A minibinder for the gamma subunit of 2-oxoacid:ferredoxin oxidoreductase

The binder covered a surface where a glycine-rich loop runs into a helix, flanked by further loops bearing arginines. The target, from Myxococcia, was the gamma subunit of 2-oxoacid:ferredoxin oxidoreductase, or possibly one domain of it. The binder was a helical protein of 90 residues.

Target sequence: MLTRVRFGGLGGQGIVMAGSLLGEAATLAGLHAAGSNSYGAAARGTACRSDVVLSDVEIDYPHVTTADVLAVMSQAALDKYLPALAPGGLVFADDFSLRRAPEGNVAFHAVPATHVAVREFGSRQGANIVMLGVVLGATGVLAREPVEEAIRRTVRPRFHEANLRALALGFDLGRPLAAGGRS

Starting binder: MSEKEIKKFKKELKKLKKELKELEKDFKEIKKQGGKDLPVLIDLDMFLQKLNDRYDNAEEFLKKYPHPEAKEIKAKMEELYKGVEKFYNN

All structures and binding outcomes described here were computed, not measured. At the start, the binder's second helix made most of the contacts, lying across the target's Gly11 to Glu24 and reaching its Arg44 and Thr154 to Phe159. Each step made substitutions in the best design so far, called the reference. Substituted residues are always the binder's, and their partners are the target's.

Step 1. In the second helix, proline 39 was changed to lysine, aspartate 53 to glutamate and arginine 54 to tyrosine. Only Pro39 had steadily touched the target, at Thr154. Adding these substitutions was predicted to tighten binding, and the variant became the reference. Lys39 kept the Thr154 contact, Tyr54 found no steady partner, and Glu53 hydrogen-bonded to the target's Ser123 and Gln125. Glutamate's extra reach may have helped, as may removing a proline from a helix, but neither was tested alone.

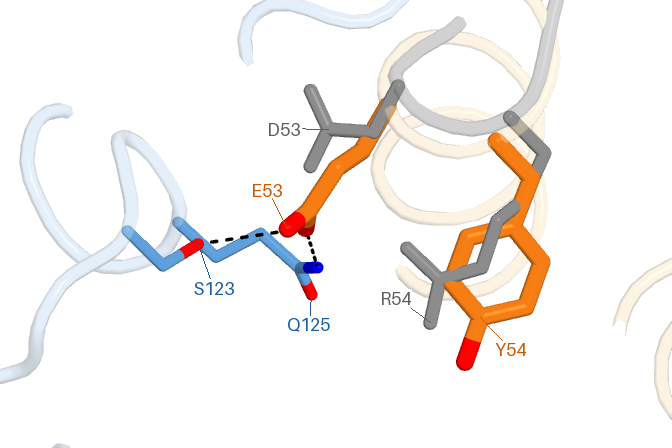
Aspartate 53 to glutamate and arginine 54 to tyrosine near the target's Ser123 and Gln125, with old side chains gray, new ones orange and target residues blue. These views use one predicted model apiece and draw its polar contacts as dashes; the text follows the consensus of the predictions, so the two can differ.

Step 2. Isoleucine 42 was changed to threonine and methionine 46 to phenylalanine. Ile42 had rested on the target's Met17 and Leu21, and Met46 on Met17, Val155 and Phe159. All told, the variant was predicted to bind far more weakly. The binder shifted, with both new residues touching the target's Phe159, Phe46 also meeting Gln125, and the binder's Asp45 losing its hydrogen bond to Val16. A small polar residue beside a rigid ring probably fitted this hydrophobic patch poorly.

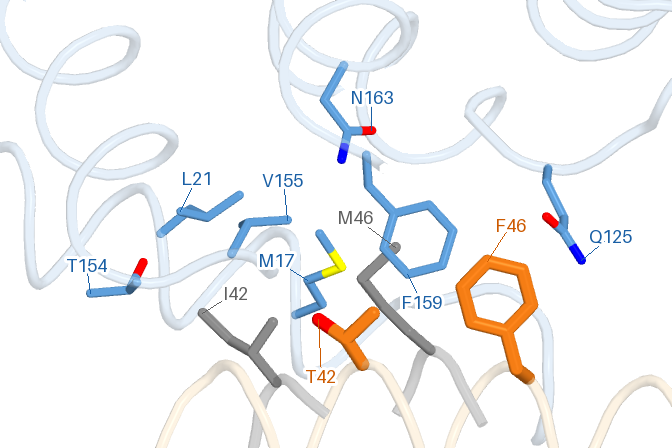
Isoleucine 42 to threonine and methionine 46 to phenylalanine, with the target's Met17, Leu21 and Phe159.

Step 3. Aspartate 45 was changed to phenylalanine and glutamine 49 to leucine. Asp45 had hydrogen-bonded to the target's backbone at Val16 and Met17, while Gln49 lay against Gln13, Gly14 and Gln125. The variant's modelled binding fell far short of the reference. No reliable placement of the binder emerged, so new contacts could not be assigned. Aspartate suits the exposed backbone NH groups at the start of a helix, and a bulky ring unable to accept those bonds was the likelier cause.

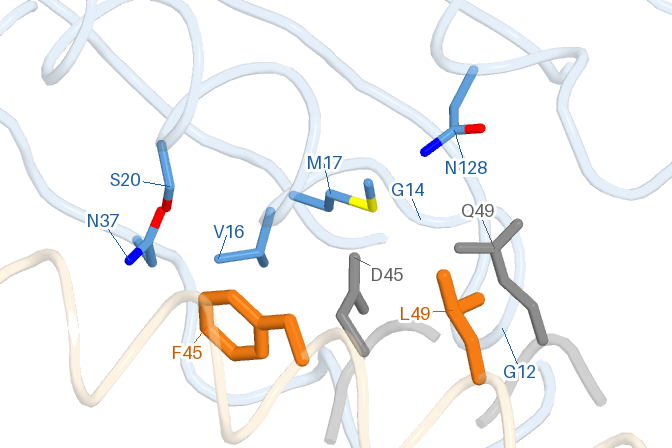
Aspartate 45 to phenylalanine and glutamine 49 to leucine, with the target's Gly14, Val16 and Met17.

Step 4. Lysine 50 was changed to valine and, in the third helix, tyrosine 81 to tryptophan. Lys50 had grazed the target's Gln125, and Tyr81 had leaned on Arg44. The variant seemed, in the prediction, to bind more strongly, and it became the reference. Val50 settled against Gln125, Trp81 reached Gly11 as well as Arg44, and the binder's Asp56 gained a salt bridge to Arg124. Better packing and one less positive charge near the target's arginines were both plausible reasons.

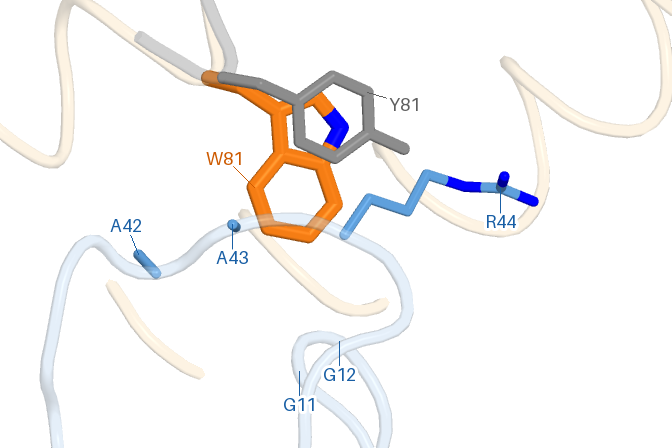
Tyrosine 81 to tryptophan, with the target's Gly11 and Arg44.

Step 5. Glutamine 49 was changed to valine and tryptophan 81 back to tyrosine. Gln49 had touched the target's Gln13 and Gly14, and Trp81 its Gly11 and Arg44. The pair left predicted affinity about the same, and the reference stood. Val49 met Gln125 instead, while Tyr81 hydrogen-bonded to Arg44 but lost Gly11. The substitutions may each have been neutral, or may have offset one another.

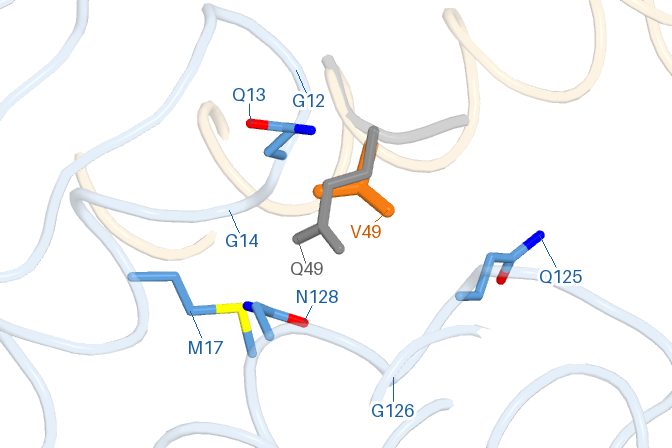
Glutamine 49 to valine, with the target's Gln13, Gly14 and Gln125.

Step 6. Aspartate 26, in the first helix, was changed to glutamate, and methionine 46 and leucine 48 both to phenylalanine. Asp26 had paired with the target's Arg156, Met46 had touched Met17, Val155 and Phe159, and Leu48 had touched Tyr39. Adding these substitutions was expected to weaken binding greatly. The salt bridge survived, Phe46 lost Val155, and Phe48 lay on Gly11 and Gly12. The contacts explained little of so large a drop, though phenylalanine 46 had also featured in step 2.

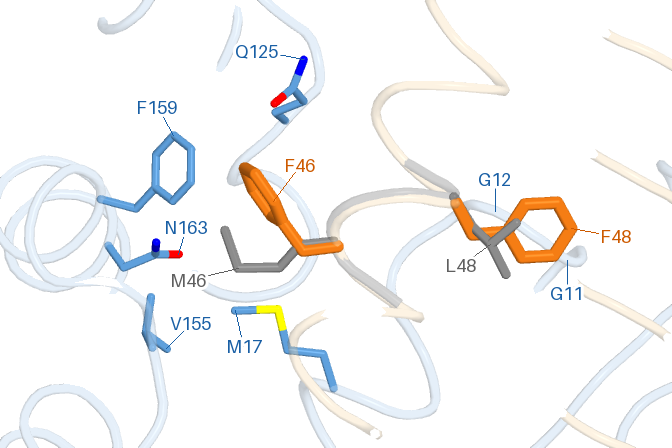
Methionine 46 and leucine 48 to phenylalanine, with the target's Gly11, Gly12, Met17 and Phe159.

Step 7. Methionine 46 was changed to glutamine and glutamine 49 to valine. Met46 had sat among the target's Met17, Val155 and Phe159, and Gln49 against Gln13 and Gly14. Overall, this variant was computed to bind more strongly, and it became the reference. Gln46 still touched Met17 and Phe159 and added a hydrogen bond to Asn163, while Val49 met Gln125. The binder's Glu22 and Glu29 gained salt bridges to Arg158 and Arg156, respectively. A flexible chain with a polar tip appeared to suit position 46, although its share of the gain was not isolated.

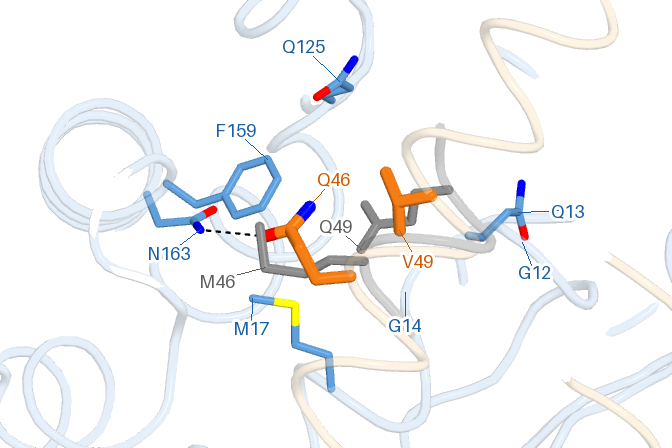
Methionine 46 to glutamine and glutamine 49 to valine, with the target's Met17, Gln125, Phe159 and Asn163.

Step 8. Tyrosine 54 was changed to leucine and glutamate 85 to proline. They had only brushed the target's Gln125 and Ala42, respectively. The variant underperformed the reference in predicted binding. Neither new residue held a contact, and the binder's Asn52 lost its backbone hydrogen bond to Arg124. Proline may have disturbed the third helix.

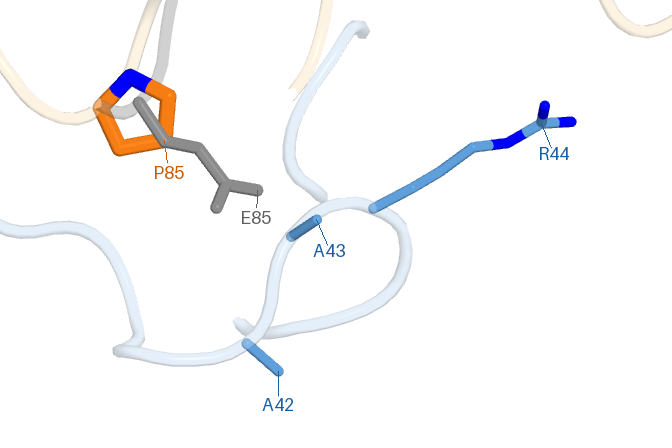
Glutamate 85 to proline, with the target's Ala42, Ala43 and Arg44.

Step 9. Leucine 48 was changed to methionine, asparagine 52 to phenylalanine and glutamate 53 to lysine. Leu48 had skimmed the target's Gly12 and Ala41, Asn52 had hydrogen-bonded to Arg44 and Arg124, and Glu53 to Ser123, Arg124 and Gln125. The model suggested that this variant bound much less strongly than the reference. Met48 remained peripheral, Phe52 touched Gly11, Gly12 and Arg44 without hydrogen bonds, and Lys53 kept only the bond to Gln125. The binder's Asp56 also lost its salt bridge to Arg124. Dismantling this polar network probably outweighed the new packing.

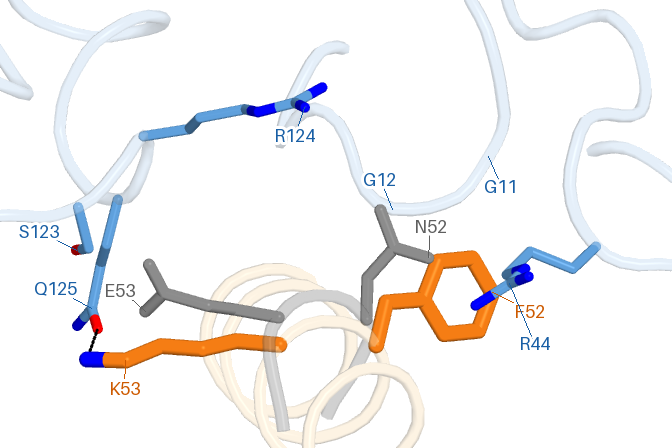
Asparagine 52 to phenylalanine and glutamate 53 to lysine, with the target's Arg44, Ser123, Arg124 and Gln125.

Step 10. Lysine 39 was changed to tyrosine and glutamate 53 to lysine. Lys39 had hydrogen-bonded to the backbone of the target's Thr154, and Glu53 to the loop from Ser123 to Gln125. The substitutions severely compromised predicted affinity. Tyr39 touched Thr154 without the bond, and Lys53 hardly reached the loop. Together with step 9, this suggested that the loop preferred a hydrogen-bond acceptor to a positive charge beside its Arg124.

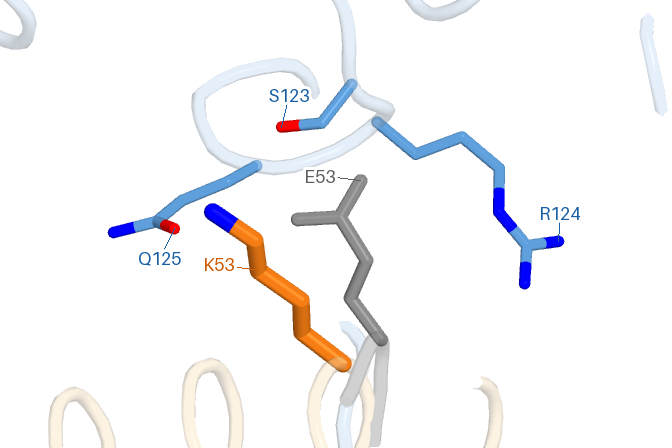
Glutamate 53 to lysine, with the target's Ser123, Arg124 and Gln125.

Step 11. Glutamate 22 was changed to arginine, glutamine 46 to tyrosine and asparagine 52 to threonine. Glu22 had formed a salt bridge with the target's Arg158, Gln46 a hydrogen bond with Asn163, and Asn52 one with Arg44. Adding the three was predicted to weaken binding. All three interactions disappeared, although Tyr46 still lay on Met17 and Phe159. Any of these losses could have contributed.

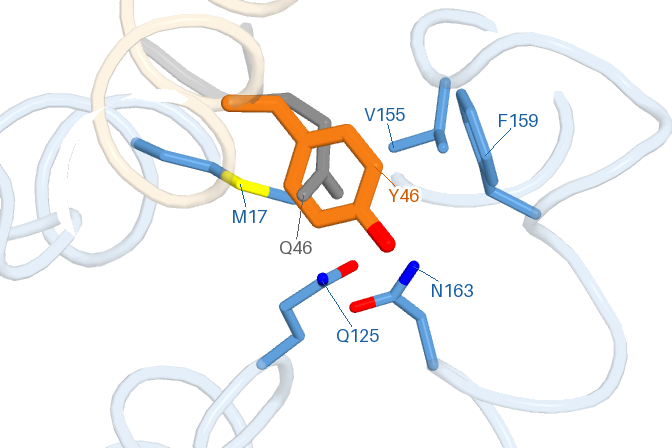
Glutamine 46 to tyrosine, with the target's Met17, Phe159 and Asn163.

Step 12. Isoleucine 42 was changed to leucine and glutamate 85 to arginine. Ile42 had touched the target's Ser20, Leu21 and Thr154, and Glu85 had grazed Ala42. On balance, the variant was expected to bind more weakly. Leu42 traded Ser20 for Met17 and Arg85 lay on Ala41 and Ala42, while the binder's Lys39 and Asp45 lost hydrogen bonds to the backbone of Thr154 and Ile15, respectively. Leucine's different branching may have unseated the helix, or Arg85 may have been unwelcome near the target's Arg44.

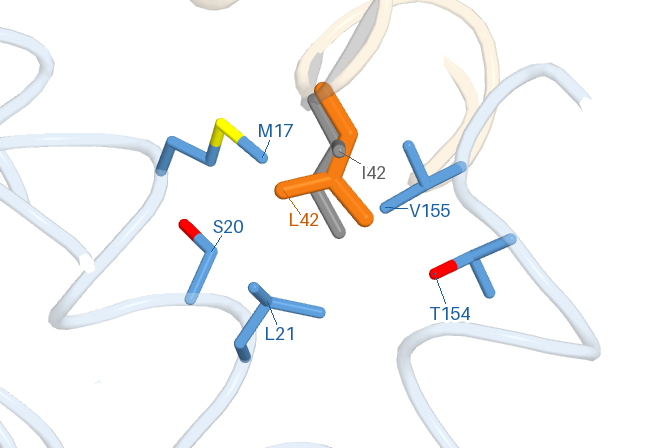
Isoleucine 42 to leucine, with the target's Met17, Ser20, Leu21 and Thr154.

Step 13. Glutamine 46 was changed to arginine and leucine 48 to lysine. Gln46 had touched the target's Met17 and Phe159 and bonded to Asn163, whereas Leu48 made only glancing contacts. The variant's computed binding paralleled the reference, which was kept. Lys48 stayed peripheral, and Arg46 preserved the packing but lost the hydrogen bond and approached the like-charged Arg156. The bond thus appeared dispensable, perhaps offset by new salt bridges from the binder's Glu29 to Arg158 and Asp43 to Arg156.

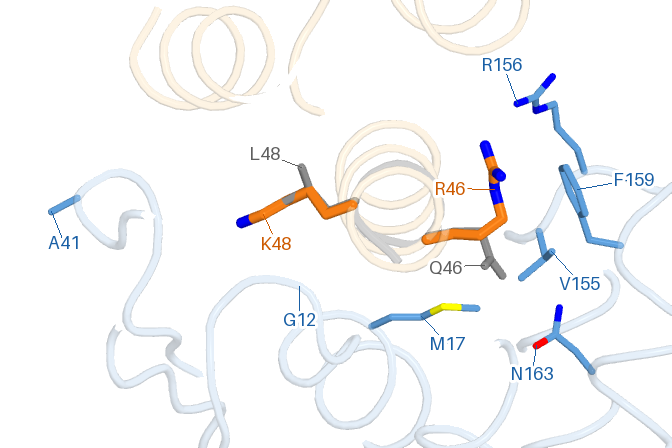
Glutamine 46 to arginine and leucine 48 to lysine, with the target's Gly12, Met17, Arg156 and Phe159.

Step 14. Leucine 38 was changed to aspartate, aspartate 45 to alanine and valine 49 to histidine. Leu38 had rested on the target's Ser20 and Glu24, Asp45 had bonded to the backbone from Ile15 to Met17, and Val49 had touched Gln125. It appeared from the prediction that the variant bound far less strongly than the reference. His49 gained hydrogen bonds to Gly12, Gly126 and Asn128, but Ala45 made none and Asp38 sat beside the like-charged Glu24. The lost backbone bonds and the repulsion were the likely costs.

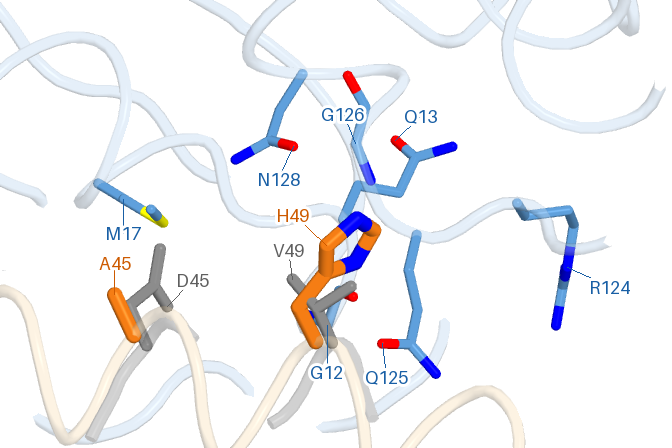
Valine 49 to histidine and aspartate 45 to alanine, with the target's Gly12, Met17, Gly126 and Asn128.

Step 15. Leucine 38 was changed to valine and glutamate 59 to aspartate. Leu38 had touched the target's Ser20 and Glu24, and Glu59 had just reached Arg44. The substitutions spared predicted affinity without improving it, so the reference remained. Val38 kept only Glu24 and Asp59 had no steady partner, suggesting that these edge positions tolerated shorter side chains of similar chemistry.

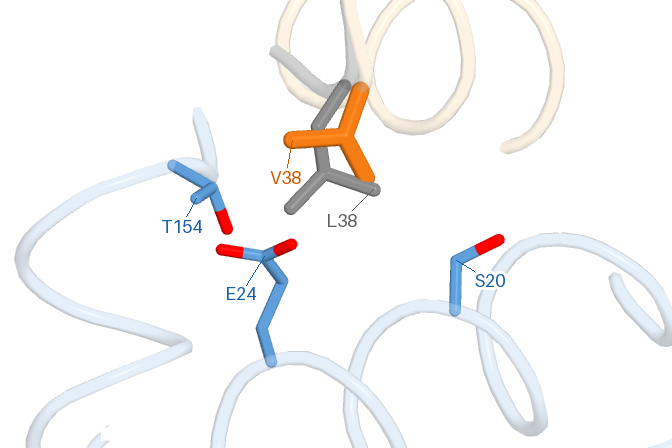
Leucine 38 to valine, with the target's Ser20, Glu24 and Thr154.

Step 16. Asparagine 52 was changed to aspartate and tryptophan 81 to tyrosine. Asn52 had hydrogen-bonded to the target's Arg44 and Arg124, and Trp81 had covered Gly11, Gly12, Ala43 and Arg44. Adding the pair was predicted to make no real difference, and it was not carried forward. Asp52 formed salt bridges with both arginines, while Tyr81 touched only Arg44. Better charge pairing may have balanced the reduced packing.

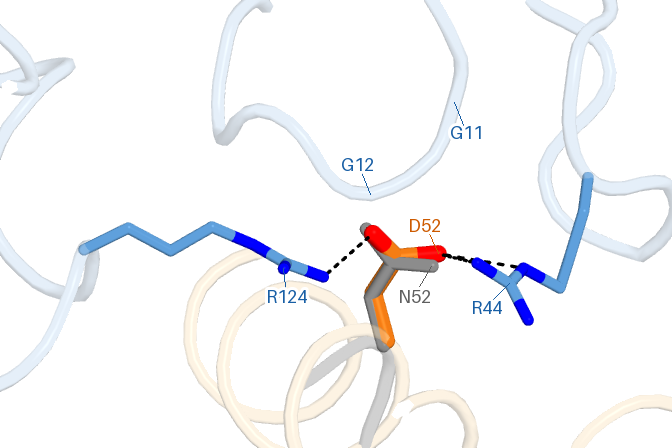
Asparagine 52 to aspartate, with the target's Arg44 and Arg124.

The best design was the one from step 7, carrying Lys39, Gln46, Val49, Val50, Glu53, Tyr54 and Trp81. It was predicted to bind far better than the starting design, with a confidently modelled interface.

Final binder: MSEKEIKKFKKELKKLKKELKELEKDFKEIKKQGGKDLKVLIDLDQFLVVLNEYYDNAEEFLKKYPHPEAKEIKAKMEELWKGVEKFYNN

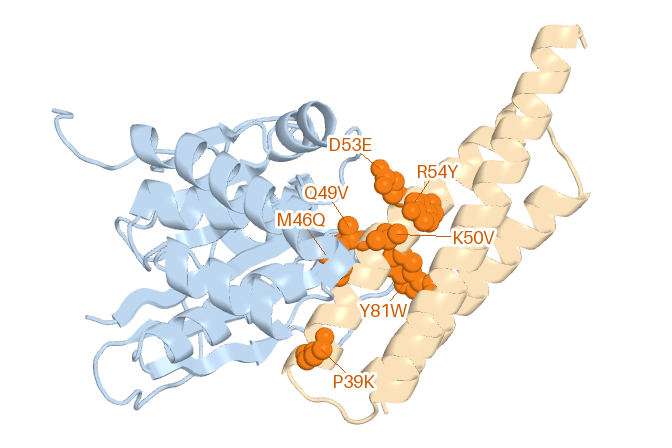
The whole final complex, with the target pale blue, the binder pale orange and side chains that differ from the start as orange spheres.

Since substitutions always came in groups, the preferences at single positions remain inferences. The predictions favored a binder whose second helix was held by Asp45 on the target's backbone from Ile15 to Met17, and by Glu53 on the loop from Ser123 to Gln125. Alongside these, they favored isoleucine at 42 against the target's Leu21, a flexible residue such as glutamine at 46 against Met17 and Phe159, lysine at 39 by Thr154, and valines at 49 and 50 by Gln125. Asparagine or aspartate at 52 and aspartate at 56 suited the target's Arg44 and Arg124, while acids at 22, 26 and 29 complemented Arg156 and Arg158. Tryptophan at 81 covered more of the target than tyrosine, without a clear advantage of its own. The predictions argued against replacing Asp45 or Ile42, and against aromatic rings at 46 or 52, lysine at 53, an acid at 38 beside the target's Glu24, and proline or arginine at 85.